# A minibinder against the chaperone modulator CbpM

Target, CbpM from Mycobacteriales: MTTDETGSRRYVLAVRTTDASGYPLVEIDAIATDSGLHPDLVVRLIALGAVEAAGGTRSAPLFPADTAARLARIVRLRRDLGLNYAGALLATDLLSRIEALEDILEGLDALPARPASPARPTSSVGIVIRRRR

Starting binder, 91 residues: MKKKLTNREFIVKMIRMLLKFLLGLLRMSNSPDTSDPKEVGREFKDEFEDALKENADSIDEAAKEVAREDKDTLEDIFDKFLKYQKKELKD

Here is the predicted structure of the unmutated complex.
Amino acid sequence: MTTDETGSRRYVLAVRTTDASGYPLVEIDAIATDSGLHPDLVVRLIALGAVEAAGGTRSAPLFPADTAARLARIVRLRRDLGLNYAGALLATDLLSRIEALEDILEGLDALPARPASPARPTSSVGIVIRRRR
Amino acid sequence: MKKKLTNREFIVKMIRMLLKFLLGLLRMSNSPDTSDPKEVGREFKDEFEDALKENADSIDEAAKEVAREDKDTLEDIFDKFLKYQKKELKD
């Protein structure tokens, strides 16, 4: 019996198109459009490891929905702080972790009296990325 | 015998250590010949471990888990940073 379609079916059995919560993953073209970055820069940042593919195929990788925002922040930090991309990637992740700790801290201070809201870097601890130029 | 920290004071200490780490990395990025990045990363990981051990009796399990997550996150970030330095991008 010929079921030969399975042999050339691009192996979609393992292809993931949604994240663990069921939200759609996005392709590089959407990332470039949403971030306002040139597609070549998006591809180069991905190759650098700024974000990991969460699904798709080798020729058509798919990424988390917040990837455009993440890459745009990396580019802004590089420009505003005069960093290379390695430094901007690290700064982005460190600031994200600091913001998470500030949220935890607000939860500790506000329990049970106060609903915690995410502190913007400019509101809680005075951690501010300012343009130097 | 050092002063024991509350959960809140411990989280503030971790924020200060991350800020110190960020400032150190900004200095390395602006002056690439000044410091060994691997040594800087090791020093900060050790600081998180020491802070956790020093305060284990005074902080709760949630705060300890936060410190472990910080350490693991820093290890991952720093490994990526070292890789990225070899492949600088120009814009």

The site is a largely helical surface of CbpM, where a strip of leucines and isoleucines runs from L81 to L105 beside the charged R97, E102 and D109. Nearby lies a patch formed by the target's L48, G49, Y85 and A86. The binder engages the site with helices 1 and 3. All structures and outcomes here are model predictions, not experimental results.

## Target R97 and the hydrophobic strip

The first step, D70T in helix 3, is predicted to strengthen binding. The aspartate's salt bridge to target R97 gives way to a threonine that both hydrogen-bonds to the arginine and rests against it, while binder E69 still supplies a countercharge. Farther away, binder E88 gains contact with target N84 and the Y85 backbone. T70 is carried forward.

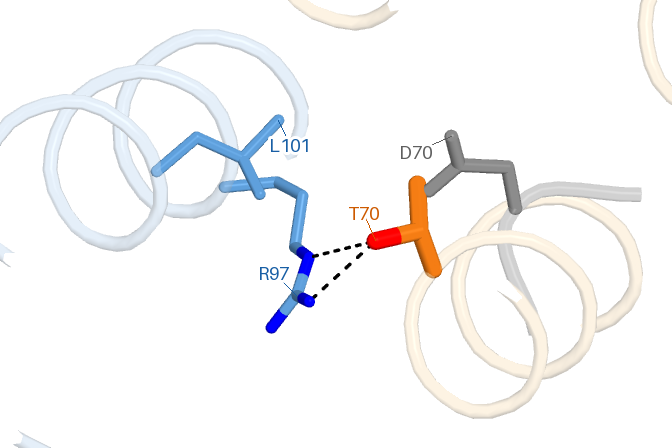
D70T beside target R97 and L101, with the old side chain gray, the new one orange and target residues blue. Dashes in these pictures mark polar contacts in a single prediction; the text goes by what most predictions agree on, which may be fewer bonds.

L25F in helix 1 also improves predicted binding and is kept. Leucine touches target L90, whereas phenylalanine reaches G87 as well. Glycine has no side chain, so it plausibly leaves room that a ring can fill.

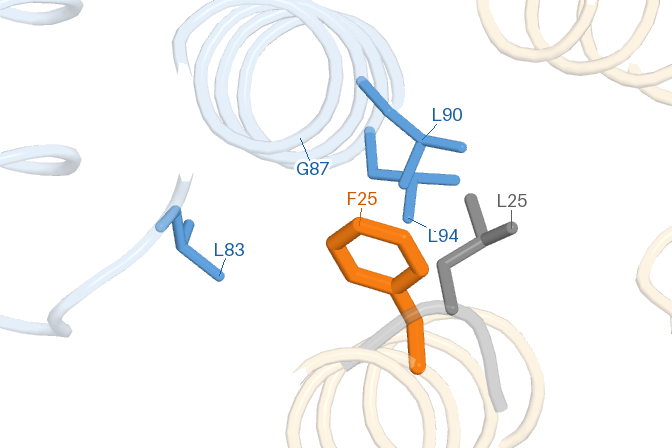
L25F with target L83, G87, L90 and L94.

With F21M in helix 1, the binder is expected to hold the target about as well as before. F21 by now has no lasting contact, and methionine reaches target L94, apparently to little benefit. F21 stays.

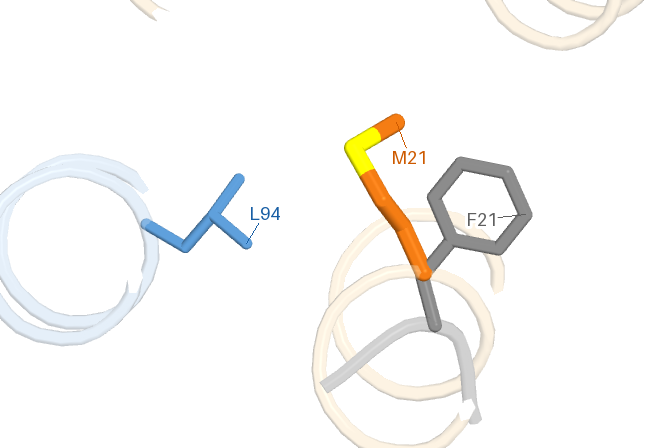
F21M with target L94.

## The region around target L81 and N84

L26N/T70R/Q85L/E88L makes a far looser predicted partner and is discarded. The model cannot place this binder reliably, so only the old contacts offer clues. N26 puts a polar group where leucine met target L81 and L83, R70 brings positive charge to the position facing target R97, and L88 cannot make side-chain hydrogen bonds near target Y85 and A86. Q85 had only grazed the target. No single substitution can be blamed.

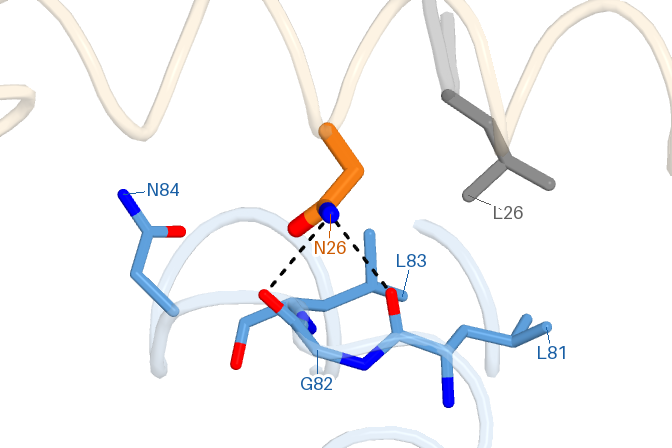
L26N with target L81, G82, L83 and N84.

For L19A/F25Y/L26I/V66A, computed binding is about level with the best design so far, which stands. The alanines give up most of their hold on target I98 and I104. I26 keeps target L81 but loses L83, which Y25 picks up. The larger ring may offset these losses, or the lost contacts may matter little.

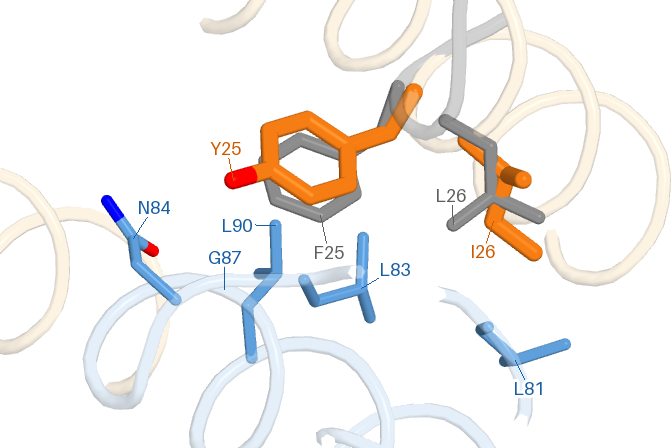
F25Y and L26I with target L81, L83, G87 and L90.

## The flanks of the long target helix

L19E/F21Y/T70V appears in the model to impair binding and is dropped. E19 trades contact with target I98 for a hydrogen bond to S124 and sits close to the like-charged E102. V70 touches target R97 and L101 but lacks threonine's hydroxyl, and the backbone of binder V66 also loses its bond to R97. Y21 reaches target L94. Repulsion and lost hydrogen bonds could both contribute.

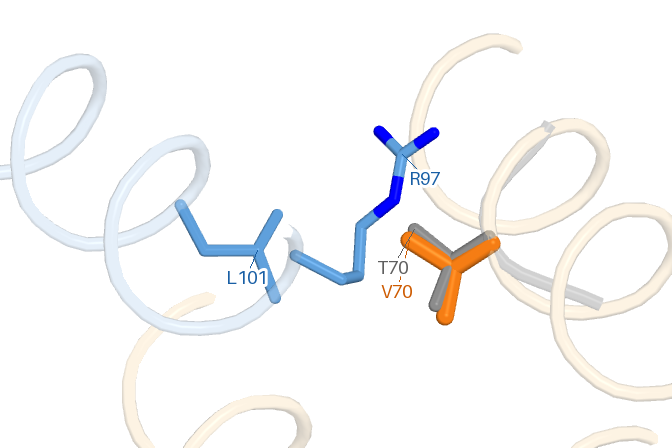
T70V with target R97 and L101, the old binder laid onto the new pose.

I15V/T73Q/Y84H leaves the best design so far matched in the prediction, and is not adopted. The shorter V15 keeps target L101 but loses E102 and L105, while Q73 still lies against R97. H84 forfeits tyrosine's hydrogen bond to the target L48 backbone and contacts Y85 and A86. The contacts do not explain why these losses cost so little.

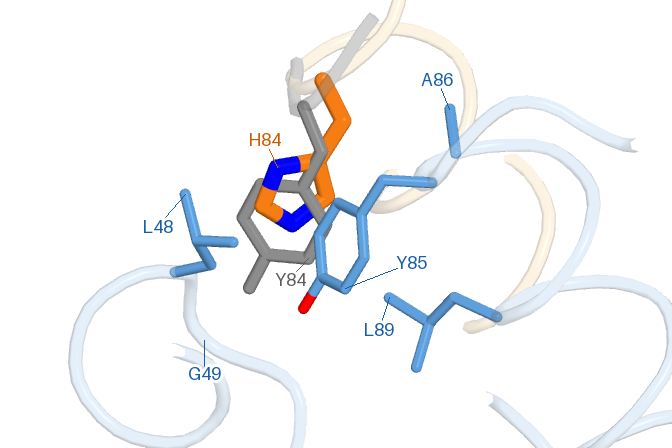
Y84H with target L48, G49, Y85, A86 and L89.

## The two ends of the interface

K4R leaves predicted binding essentially unchanged. Neither side chain at this binder loop position keeps hold of the target, and K4 is retained.

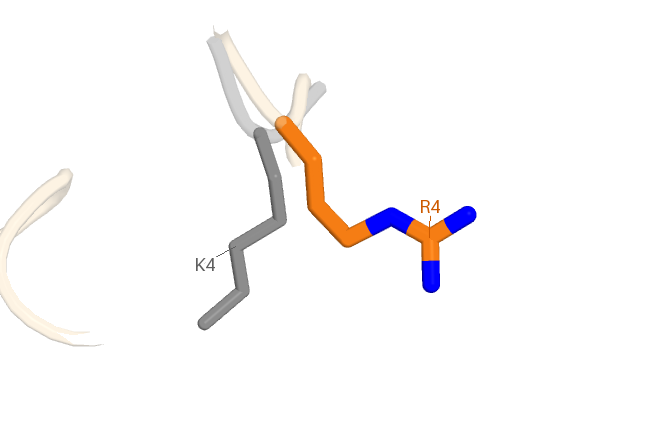
K4R, with no target residue near enough to be drawn.

With R8K in helix 1, the modelled binder does about equally well. Lysine preserves the salt bridge to target D109 and shifts its nonpolar contact from L105 to L108. Either positive side chain seems to serve, and the design is left as it is.

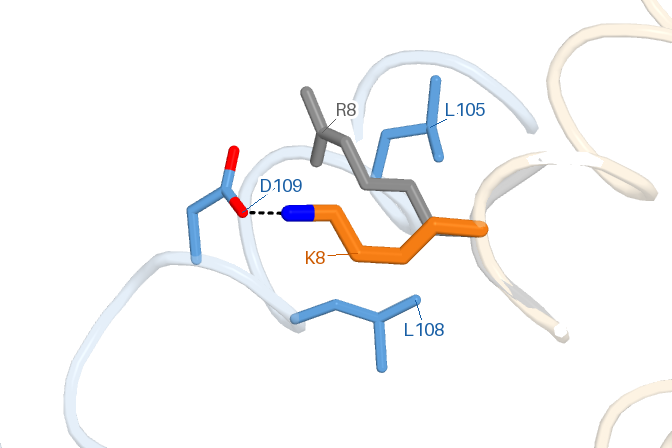
R8K with target L105, L108 and D109.

E88Q, near the end of helix 3, yields a comparable predicted partner and is not kept. Glutamate accepts hydrogen bonds from the backbone of target Y85 and A86, whereas glutamine bonds to N84. One polar arrangement seems able to replace the other.

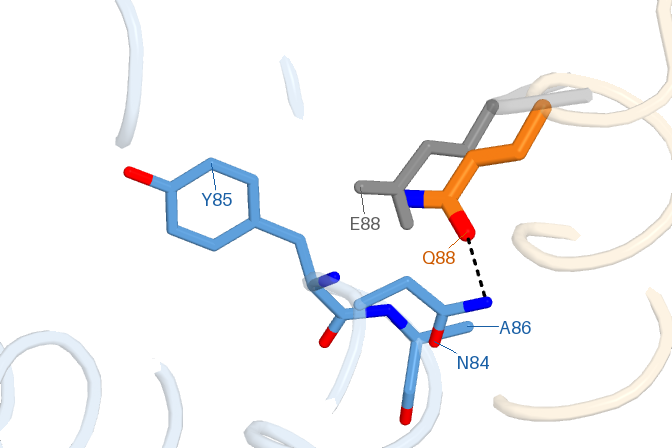
E88Q with target N84, Y85 and A86.

## The centre of the interface

L18E/F25L/L26I sends computed binding far down and is rejected. E18 still lies against target R97 and I98, but places a charge in hydrophobic surroundings without forming a salt bridge. L25 loses target G87 and L90 and only brushes L94, I26 loses L83, and the bond from binder V66 to R97 disappears. Since L25 and I26 have each appeared without such a collapse, E18 is a likely contributor, though it is not tested alone.

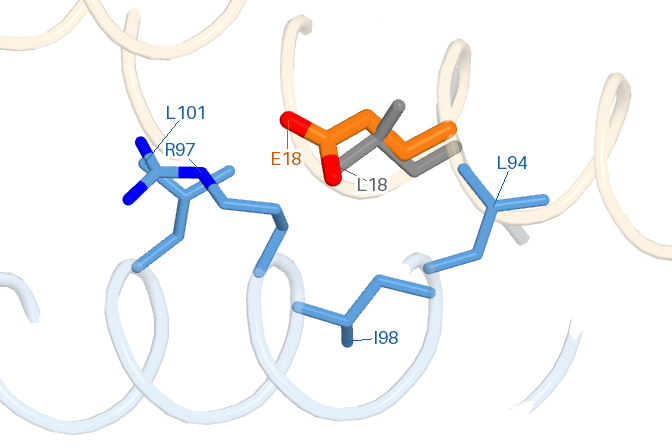
L18E with target L94, R97, I98 and L101, the old binder laid onto the new pose.

R8A/L26F/E69K/F81K appears to impair modelled binding severely and is set aside. No dependable arrangement of the complex emerges. The substitutions remove the salt-bridge partners of target D109 and R97, add bulk beside target L81, and replace the ring covering target A86, G87 and L90 with a charged chain. Their separate costs are unknown.

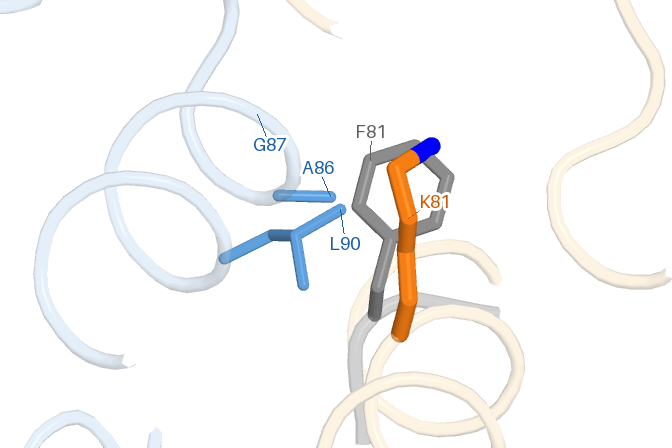
F81K with target A86, G87 and L90.

E69R in helix 3 is predicted to match the best design so far, and E69 stays. The salt bridge to target R97 vanishes and the new arginine scarcely meets that residue, while binder K87 gains contact with target L48. This bridge appears dispensable on its own.

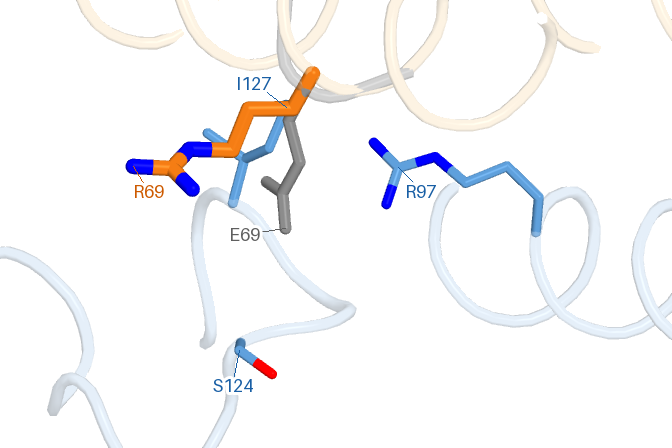
E69R with target R97, S124 and I127, the old binder laid onto the new pose.

V12Y/V66I/E69W weakens predicted binding and is not taken up. The larger side chains find no new partners: Y12 still meets target L105, I66 meets I104 and W69 meets R97. Both the salt bridge from position 69 and the backbone bond from position 66 to R97 are lost. Given the previous step, the backbone bond or the added bulk is a likelier cause than the bridge alone.

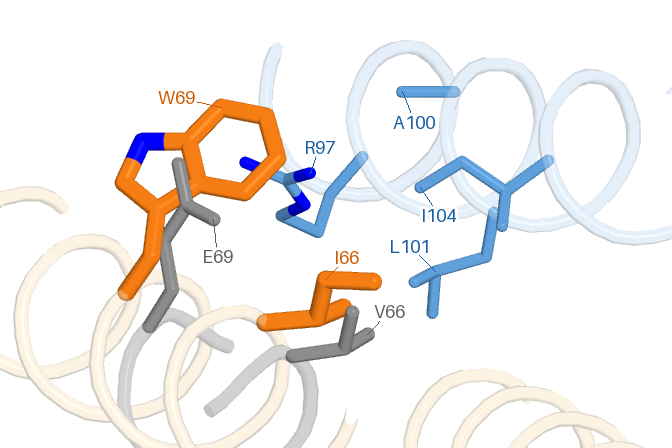
V66I and E69W with target R97, A100, L101 and I104.

## The L48 patch and the borders of the strip

With R8K/M14Q/Y84R, the binder is expected to hold the target better, and all three are carried forward. R84 hydrogen-bonds to the backbones of both target L48 and G49, where tyrosine bonded only to L48, and binder Q85 gains a bond to target N84. K8 keeps its bridge to target D109, and Q14 touches L101 as methionine did. Arginine suits exposed backbone carbonyls and R8K alone was neutral, so Y84R is a plausible but unproven source of the gain.

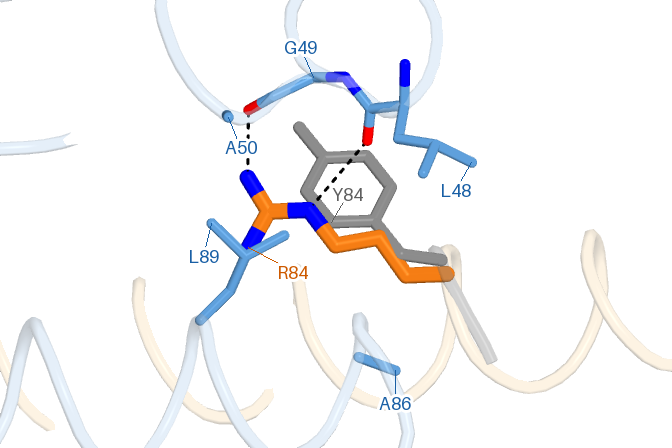
Y84R with target L48, G49, A50, A86 and L89.

L19R/L26I/T73L/I77L makes a tighter predicted partner and is adopted. R19 exchanges contact with target I98 for a salt bridge to E102, the residue that E19 faced with a like charge. I26 again keeps only target L81, whose backbone now bonds to binder N30. L73 lies along target R97, and L77 keeps isoleucine's contacts with L90, D93 and L94. Charge pairing and a closer fit may share the credit.

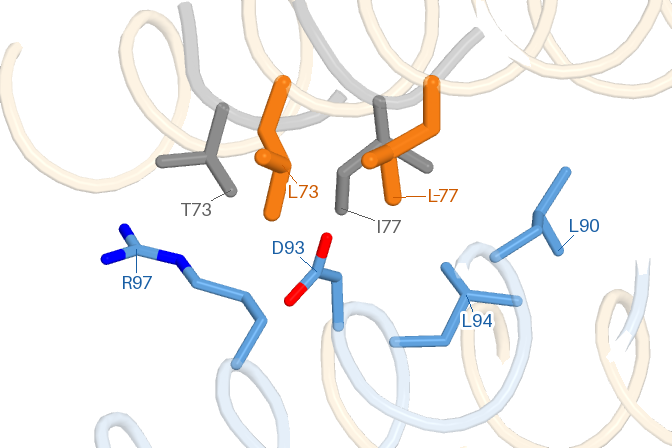
I77L and T73L with target L90, D93, L94 and R97.

## What the CbpM surface asks of a binder

That step gives the best design overall, predicted to bind far better than the start and with a confidently modelled interface.

Final binder: MKKKLTNKEFIVKQIRMLRKFLLGFIRMSNSPDTSDPKEVGREFKDEFEDALKENADSIDEAAKEVARETKDLLEDLFDKFLKRQKKELKD

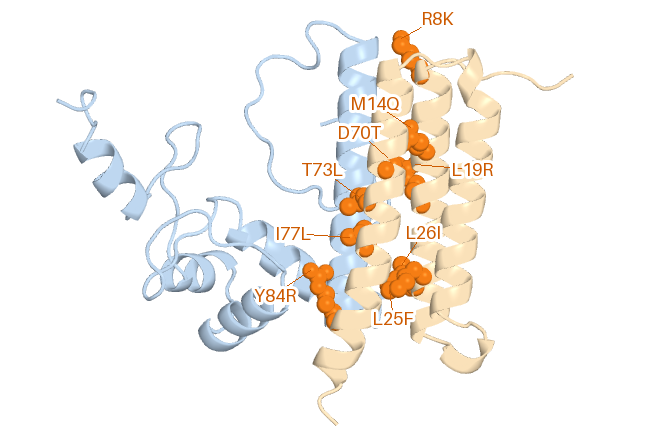
The final complex, with the target pale blue, the binder pale orange and side chains that differ from the start as orange spheres.

The predictions favor a hydrophobic core, with binder I11, V12, I15, L18, L22 and L77 covering the target strip from L90 to L105. They favor rings at binder positions 25 and 81 over target G87 and L90, and leucine or isoleucine at 26 against target L81.

Around this core, the favored design surrounds target R97 with the T70 hydroxyl, the V66 backbone and the L73 side chain. Positive residues at binder positions 8 and 19 meet target D109 and E102. Binder R84 bonds to the target L48 and G49 backbone, and a polar residue at 88 meets the N84 region. Binder positions 4, 21 and 69 tolerate the single changes tried.

The predictions argue against charge at binder positions 18 and 81, an acid at 19, asparagine at 26, valine or arginine at 70, and added bulk across 12, 66 and 69. These warnings come from combined substitutions, so each remains an inference.